The target is a DsrE family protein from Pseudomonadota.

Target sequence: MRLHRLATFAIALMLGGAALAGPNDPSRFDGTRYLPQKALYDFNFSRPLEGKAAFGYVKNHLRAIKEYGDPKSHIVIVAHGNELHAFSRLNRAAYPDMYEELKALADAGVTIRVCANAARSRGYKPDEFYDVVTVVPAAVIDLAKWQNEGYSYMYAEMFPRLTREELVRQVPELQ

Starting minibinder sequence: MSIREEIKNLKIRLRALYAKFNQVVREGAAKGLAPDNPPSQAKARQILEEMEKAAEALIKKRRELAAQ

Folding the sequences together gives this model.
Amino acid sequence: MRLHRLATFAIALMLGGAALAGPNDPSRFDGTRYLPQKALYDFNFSRPLEGKAAFGYVKNHLRAIKEYGDPKSHIVIVAHGNELHAFSRLNRAAYPDMYEELKALADAGVTIRVCANAARSRGYKPDEFYDVVTVVPAAVIDLAKWQNEGYSYMYAEMFPRLTREELVRQVPELQ
Amino acid sequence: MSIREEIKNLKIRLRALYAKFNQVVREGAAKGLAPDNPPSQAKARQILEEMEKAAEALIKKRRELAAQ
Repeated sequence: MRLHRLATFAIALMLGGAALAGPNDPSRFDGTRYLPQKALYDFNFSRPLEGKAAFGYVKNHLRAIKEYGDPKSHIVIVAHGNELHAFSRLNRAAYPDMYEELKALADAGVTIRVCANAARSRGYKPDEFYDVVTVVPAAVIDLAKWQNEGYSYMYAEMFPRLTREELVRQVPELQ
Repeated sequence: MSIREEIKNLKIRLRALYAKFNQVVREGAAKGLAPDNPPSQAKARQILEEMEKAAEALIKKRRELAAQ
């Protein structure tokens, strides 16, 4: 038998989505799992209960780590704003359930730290915060410490969220 | 109404406001919304403002009581 048979020509089809990319094409969902995360939340709010509202960022991050991340992840909160008033055991009557919320975060593995300088300037002694809180000498050196240990800086700012329904109500031209 | 009675009423109001805010957050979570922003920002903001005012009032009334 001779090797003179005609070679079968195979054309590989390039299947790519790049040729379909345009303003009417939908986005992709990237469900790729994340490696262990180290996150540092810088809390510095002007109003005491903005810290309570900002716990939503941390809870959302914990949920995302559970769904798309690694359980070896660690979240740190360093607080040095007026949210400190709500973290004090002296103000429990004015901020009911705050201990339970802080404890729930701590039980989920969140480290909660308070600036002693920020506390003193507001009239608090270091032992006047809840037991799940660790008081540190200064927020600035603590924020630097965690970043030097490879923690990603998470800026938390409270602002109103506008739904599409709310936007369209305000700007009917978007219908 | 006495200062002590006013303090009692503010504590009751604060607990009710906290329960109401937590209900708004739970309702958003049941709809799959992220917990960092309740599904009705106007309603959640209004409740949070009432909580801030009531907490401030309670702290002020407790200070007034201690000054007597």

All structures and binding outcomes here are computed rather than measured.

## Mutant 1: Y18Q+N37F+S40Q

If I had to sum up predicted binding for Y18Q+N37F+S40Q in a word, it'd be better. On the binder's first helix, Y18 lies against target K52, Y95 and P96. The slimmer, polar Q18 hydrogen-bonds to target K52 and rests on P96 and D97, while binder N22 gains a hydrogen bond to target D97. In the binder's loop, F37 loses the contact N37 had with target R161, and neither serine nor glutamine at 40 makes a lasting contact. Q18 looks like the useful change, but it isn't tested alone. This mutant becomes the reference, the best design so far, on which further changes are made and judged.

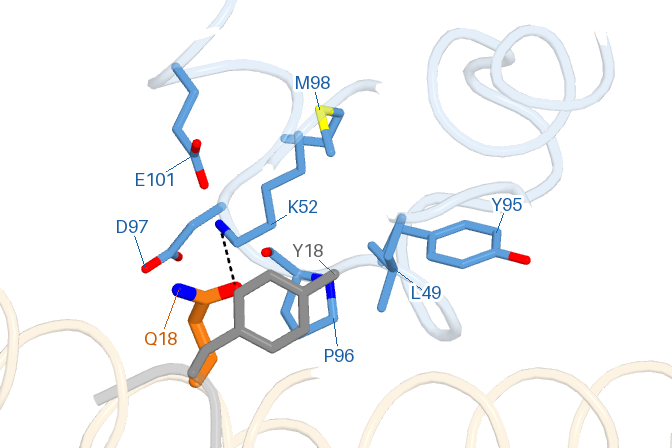
Y18Q near target K52, Y95, P96 and D97, with the old side chain gray, the new one orange and target residues blue. In every panel, a dashed line is a polar contact in that particular model; the description keeps to bonds found in a majority of the models.

## Mutant 2: L14F+Q18W+E49Q

Predicted binding by L14F+Q18W+E49Q trails far behind that of the reference. Binder L14 and Q18 sit around target P96, and E49, on the second helix, forms a salt bridge with target R47. The mutant can't be placed reliably on the target, so I can only infer that the rings crowd this patch or that the lost charge matters.

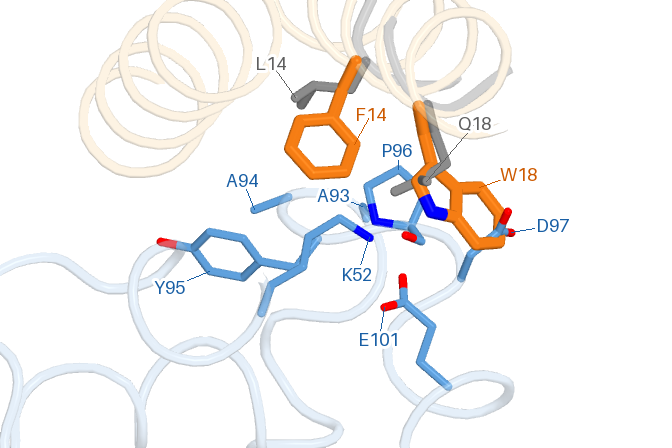
Q18W and L14F overlaid on the reference pose, near target K52, A94 and P96.

## Mutant 3: F21L

Let's talk about F21L. It's predicted to hurt binding badly. F21, on the binder's first helix, leans on target K52, and with leucine no dependable binding mode emerges. Lysine has a long hydrocarbon stem, and the smaller side chain may cover too little of it in this version of the binder.

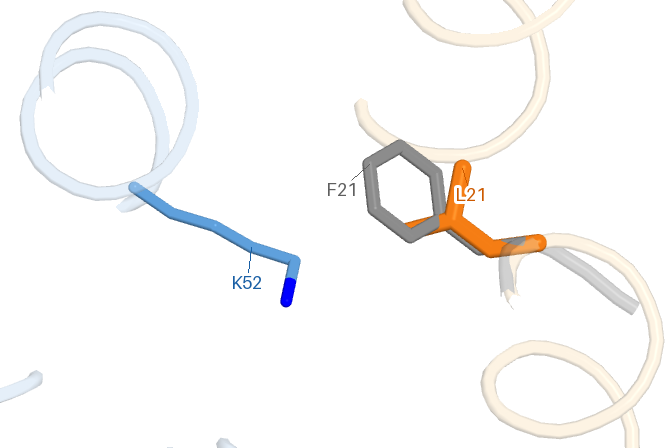
F21L overlaid on the reference pose, beside target K52.

## Mutant 4: N22K

In a word, the prediction for N22K is worse, and by a lot. Binder N22 hydrogen-bonds to target D97 from the first helix. You might expect lysine to make a salt bridge there, yet the mutant's placement is uncertain. The longer side chain may overshoot its partner, though the contacts don't settle it.

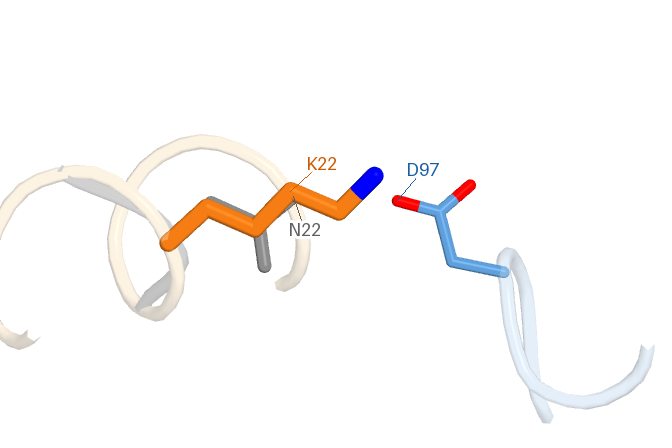
N22K superimposed on the reference pose, beside target D97.

## Mutant 5: K11E+Q18E+Q40G

Computed binding by K11E+Q18E+Q40G falls far short of the reference. Before the changes, binder K11 touches target A93, binder Q18 reaches target K52, P96 and D97, and Q40 has no regular partner. Afterward there's no trustworthy complex to inspect. Repulsion between binder E18 and target D97 is one possible cause, and a floppier loop with glycine is another.

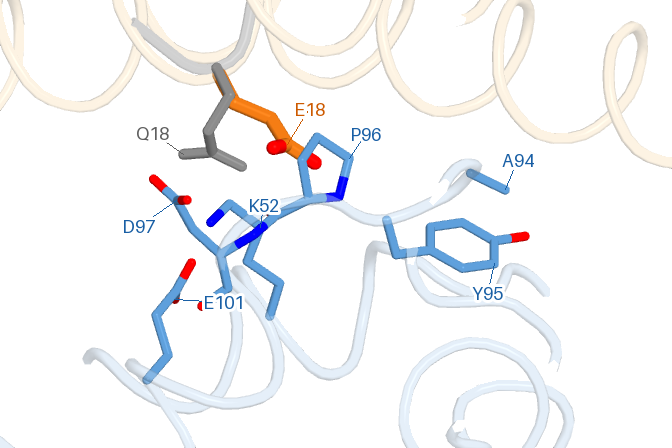
Q18E overlaid on the reference pose, near target K52, P96 and D97.

## Mutant 6: R45D+M51F+L58E

Let's look at R45D+M51F+L58E. It's expected to weaken binding severely. All three sit on the binder's second helix, where R45 grazes target R161, M51 grazes target L49, and L58 covers target A93 and A94. The mutant finds no convincing fit. I suspect E58, since alanines offer a charge nothing to pair with, but the other changes could share the blame.

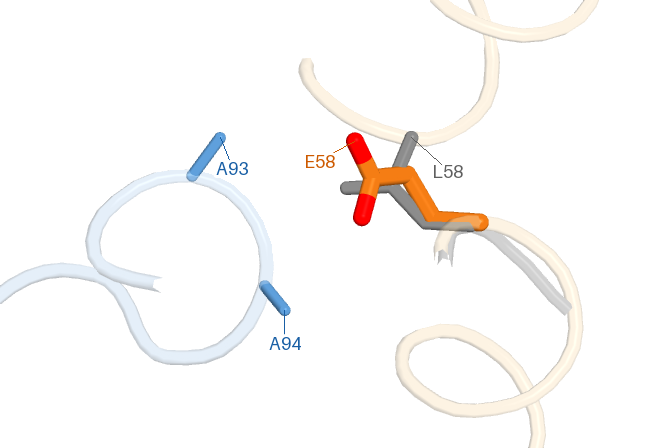
L58E superimposed on the reference pose, against target A93 and A94.

## Mutant 7: F21L+L48Y+R62Q

My one-word summary of the prediction for F21L+L48Y+R62Q is better. On the binder's second helix, L48 touches only target K52, whereas Y48 spreads across target L49, K52 and A53. Binder L21 just brushes target K52. Binder Q62 gives up arginine's hydrogen bond to the backbone of target L90 and skims target A93.

F21L alone is strongly unfavorable, so context matters: the tyrosine plausibly replaces the packing lost with the phenylalanine ring. All three changes go into the new reference.

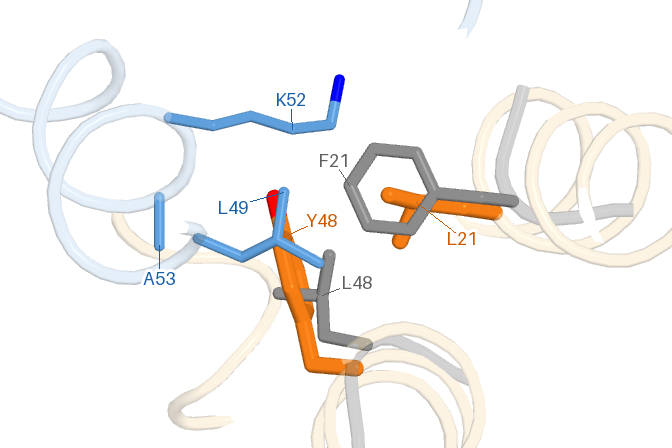
L48Y and F21L beside target L49, K52 and A53.

## Mutant 8: F37D+E49I+E52N

Modelled binding by F37D+E49I+E52N lags far behind the reference. There, binder F37 rests on target Y57 and binder E49 pairs with target R47. Binder E52 lies along target R47 and L49, accepting a hydrogen bond from the latter's backbone. The mutant has no reliable bound arrangement. Removing both acids beside an arginine is probably costly, as may be swapping the loop's ring for a charge.

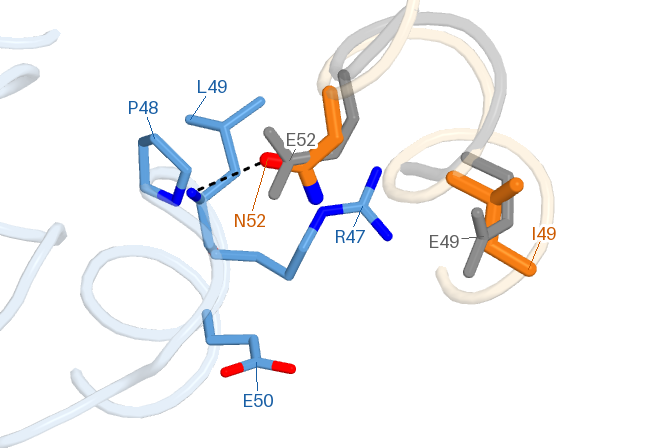
E52N and E49I near target R47, P48 and L49.

## Mutant 9: M51Y

Let's take M51Y. It sharply reduces predicted binding. Binder M51 nestles against target L49, and the tyrosine version can't be positioned with any certainty. Methionine can bend to fit around a leucine, which a rigid ring probably can't do here.

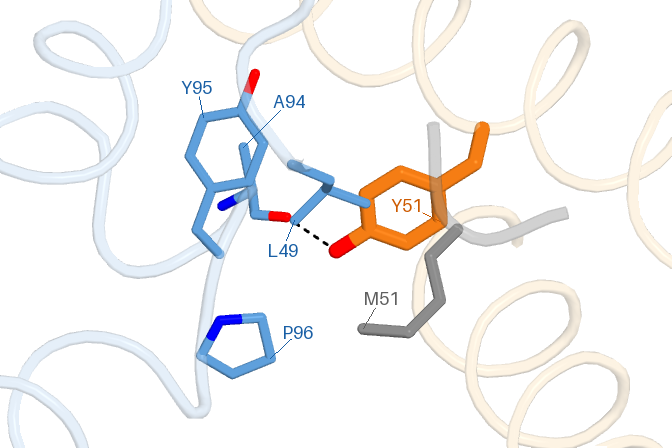
M51Y among target L49, A94, Y95 and P96.

## Mutant 10: F37N+Q40V+Y48L

Summed up briefly, F37N+Q40V+Y48L is predicted to be much worse. In the reference, binder F37 meets target Y57, binder Q40 meets target R161, and binder Y48 covers target L49, K52 and A53. No clear binding mode survives. As in mutant 3, leucines occupy both 21 and 48, which suggests a need for a ring near target K52, although the loop changes confound the comparison.

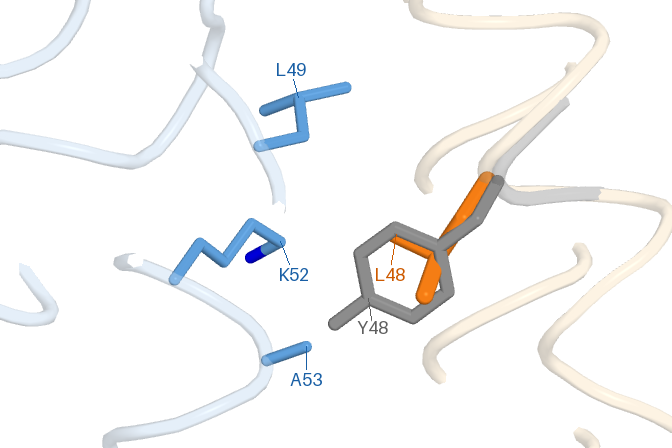
Y48L overlaid on the reference pose, near target L49, K52 and A53.

## Mutant 11: P38V

Predicted binding by P38V far surpasses that of the reference. Neither proline nor valine at this loop position holds a contact with the target, but nearby binder P35 gains packing against target G56, K59 and N60. The effect therefore looks indirect. Proline restricts the backbone, and replacing it may let the loop settle more closely onto the target. This mutant becomes the reference.

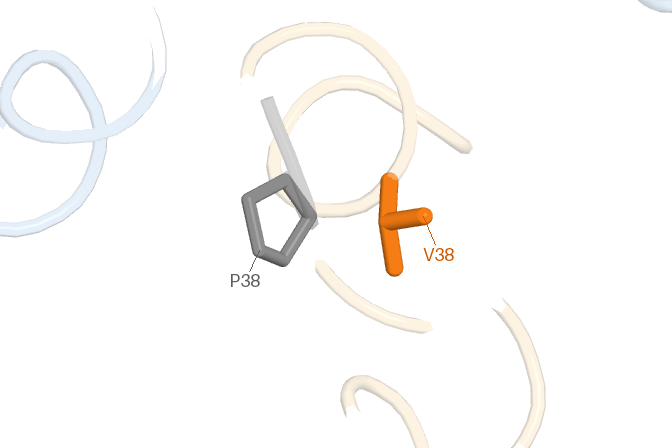
P38V, with no target residue close enough to be drawn.

## Mutant 12: N22H+D36Q+E52M

Let's turn to N22H+D36Q+E52M. It's computed to hurt binding greatly. Binder N22 now only grazes target D97. Binder D36 tucks against target G56 and Y57, with a main-chain hydrogen bond to G56, and binder E52 still bonds to the backbone of target L49. The mutant's placement is unresolved. Methionine can't reproduce that glutamate's hydrogen bond, and a longer residue at 36 might unseat the loop.

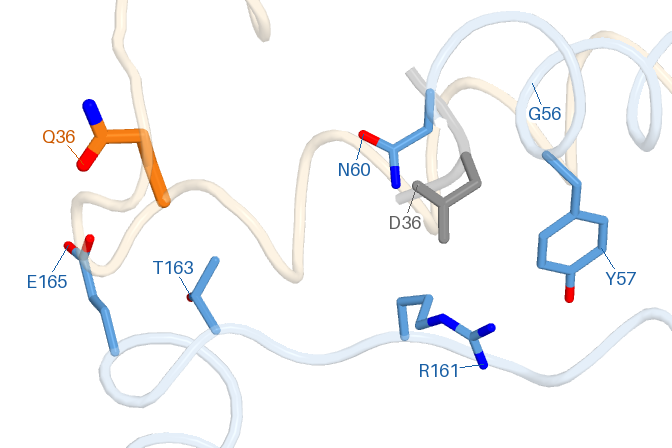
D36Q superimposed on the reference pose, near target G56, Y57, N60 and R161.

## Mutant 13: Q40I

If I had to sum up the prediction for Q40I, it'd be far worse. In the current reference, binder Q40 hydrogen-bonds to target Y57 and the backbone of F159, packs against M158, F159 and R161, and pairs its own backbone with that of R161. I40 keeps none of this. Binder D36 also loses its backbone bond to target G56, while binder F37 and P39 leave target L162 and A53, respectively. Glutamine appears to anchor the loop in a way that branched, nonpolar isoleucine can't.

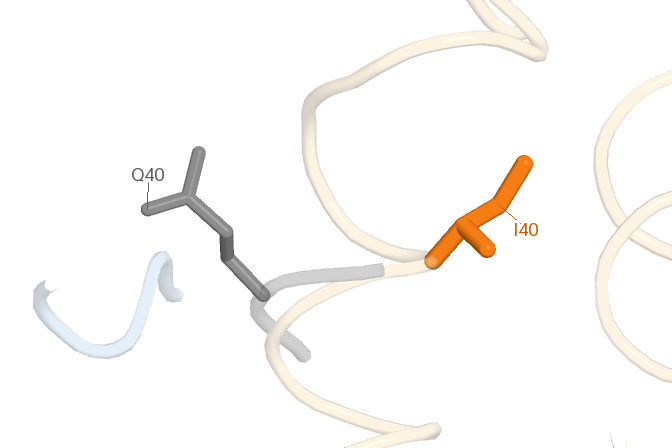
Q40I with the old binder laid onto the new pose, and no target residue near enough to be drawn.

## Mutant 14: Q40R

Expected binding by Q40R trails that of the reference. Binder R40 lies along target M158 through R161 and keeps the main-chain bond to R161, but the hydrogen bonds to target Y57 and F159 disappear. The loss is milder than with isoleucine, which suggests that a long, flexible side chain preserves the packing while the amide adds a specific polar fit.

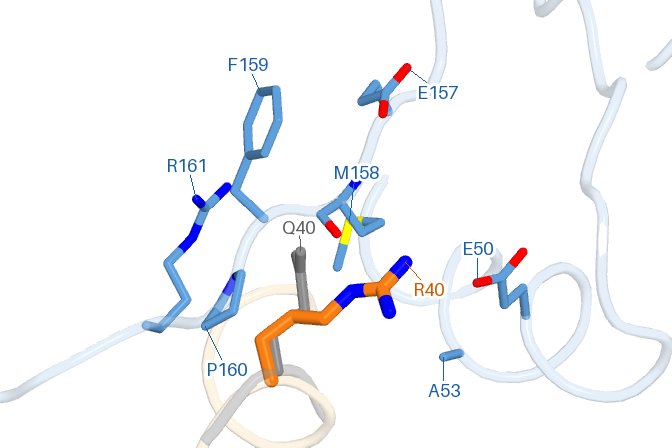
Q40R alongside target M158, F159, P160 and R161.

## Mutant 15: M51V

Let's consider M51V. It does heavy damage to predicted binding. Binder V51 touches target L49 just as methionine does, and binder D36 even gains a salt bridge with target R161. However, binder L14 loses target P96 and binder I59 loses target Y95. The shorter side chain may shift how the helices sit, though the contacts only partly explain so large a drop.

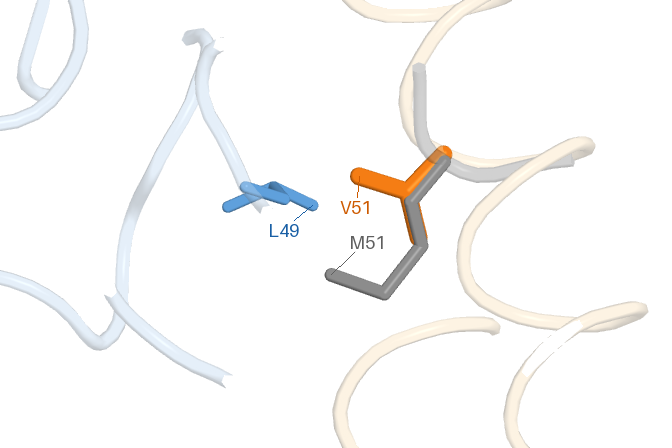
M51V beside target L49.

## Mutant 16: Q18H+Q40L+Y48W

The short verdict on Q18H+Q40L+Y48W is much weaker predicted binding. Binder W48 keeps tyrosine's partners, but H18 only skims target K52, P96 and D97. Binder L40 rests on target A53, Y57 and M158 without any of glutamine's hydrogen bonds. Binder D36 gains a salt bridge to target R63, while binder K11, L14 and P35 each lose packing. Given the single changes at 40, leucine is my main suspect.

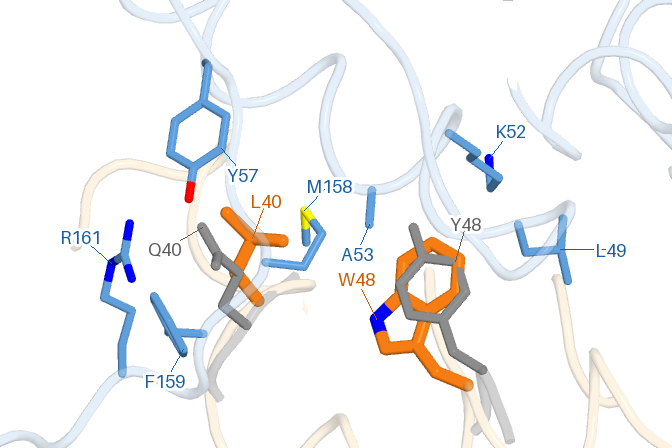
Q40L and Y48W near target L49, K52, A53, Y57 and M158.

## Mutant 17: Q18A+E49R+E52M

Computed binding by Q18A+E49R+E52M lands far below the reference. Binder Q18 lies on target P96 and D97, and binder E49 and E52 both engage target R47. No credible complex emerges for the mutant. Alanine probably leaves a gap, R49 would face a like charge, and M52 would forfeit the bond to the backbone of target L49. The reference stays.

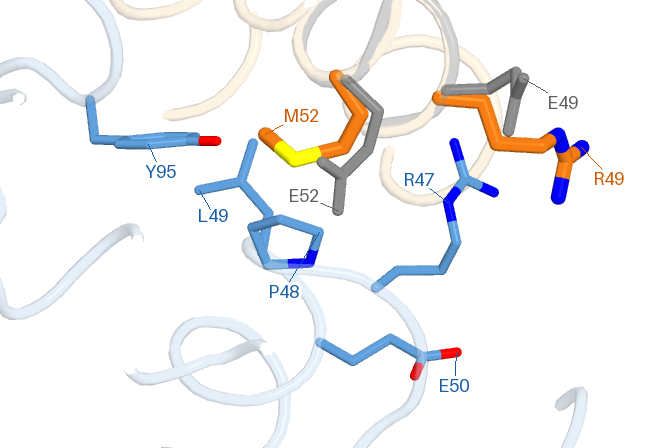
E52M and E49R overlaid on the reference pose, near target R47, L49 and E50.

## What this target wants

The best design overall is mutant 11, which carries Y18Q+F21L+N37F+P38V+S40Q+L48Y+R62Q and is predicted to bind far better than the start.

Final sequence: MSIREEIKNLKIRLRALQAKLNQVVREGAAKGLAPDFVPQQAKARQIYEEMEKAAEALIKKQRELAAQ

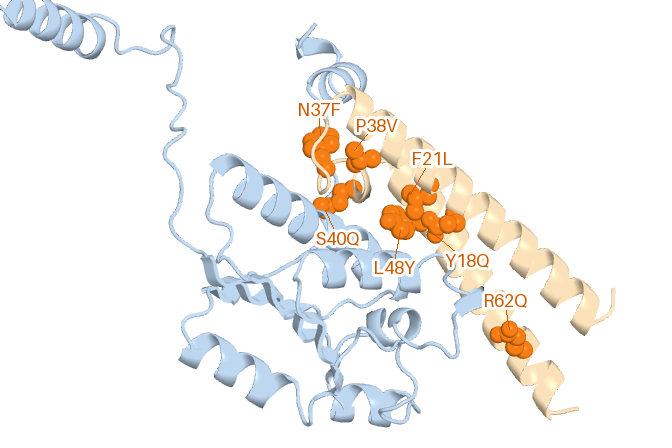
The whole final complex, with the target pale blue, the binder pale orange and side chains that differ from the start as orange spheres.

In the binder's loop, the predictions favor valine over proline at 38 and glutamine at 40, hydrogen-bonded to target Y57 and the backbone of F159 and R161. Around them, binder P35 and D36 sit by target G56, and binder F37 covers target R161 through T163.

On the helices, they favor flexible methionine at 51 against target L49 and an aromatic ring near target K52, supplied here by Y48. They also favor keeping binder E49 and E52 beside target R47, Q18 by target P96 and D97, and nonpolar L14, A55, L58 and I59 over target A93 through P96. The evidence is firmest at 38, 40 and 51, which are changed singly. The other preferences rest largely on combined changes or on contacts alone.

The predictions argue against nonpolar residues or arginine at 40, a ring or valine at 51, lysine at 22, and leucine at both 21 and 48. More tentatively, they disfavor adding acids at 18 or 58 and removing those that face target R47.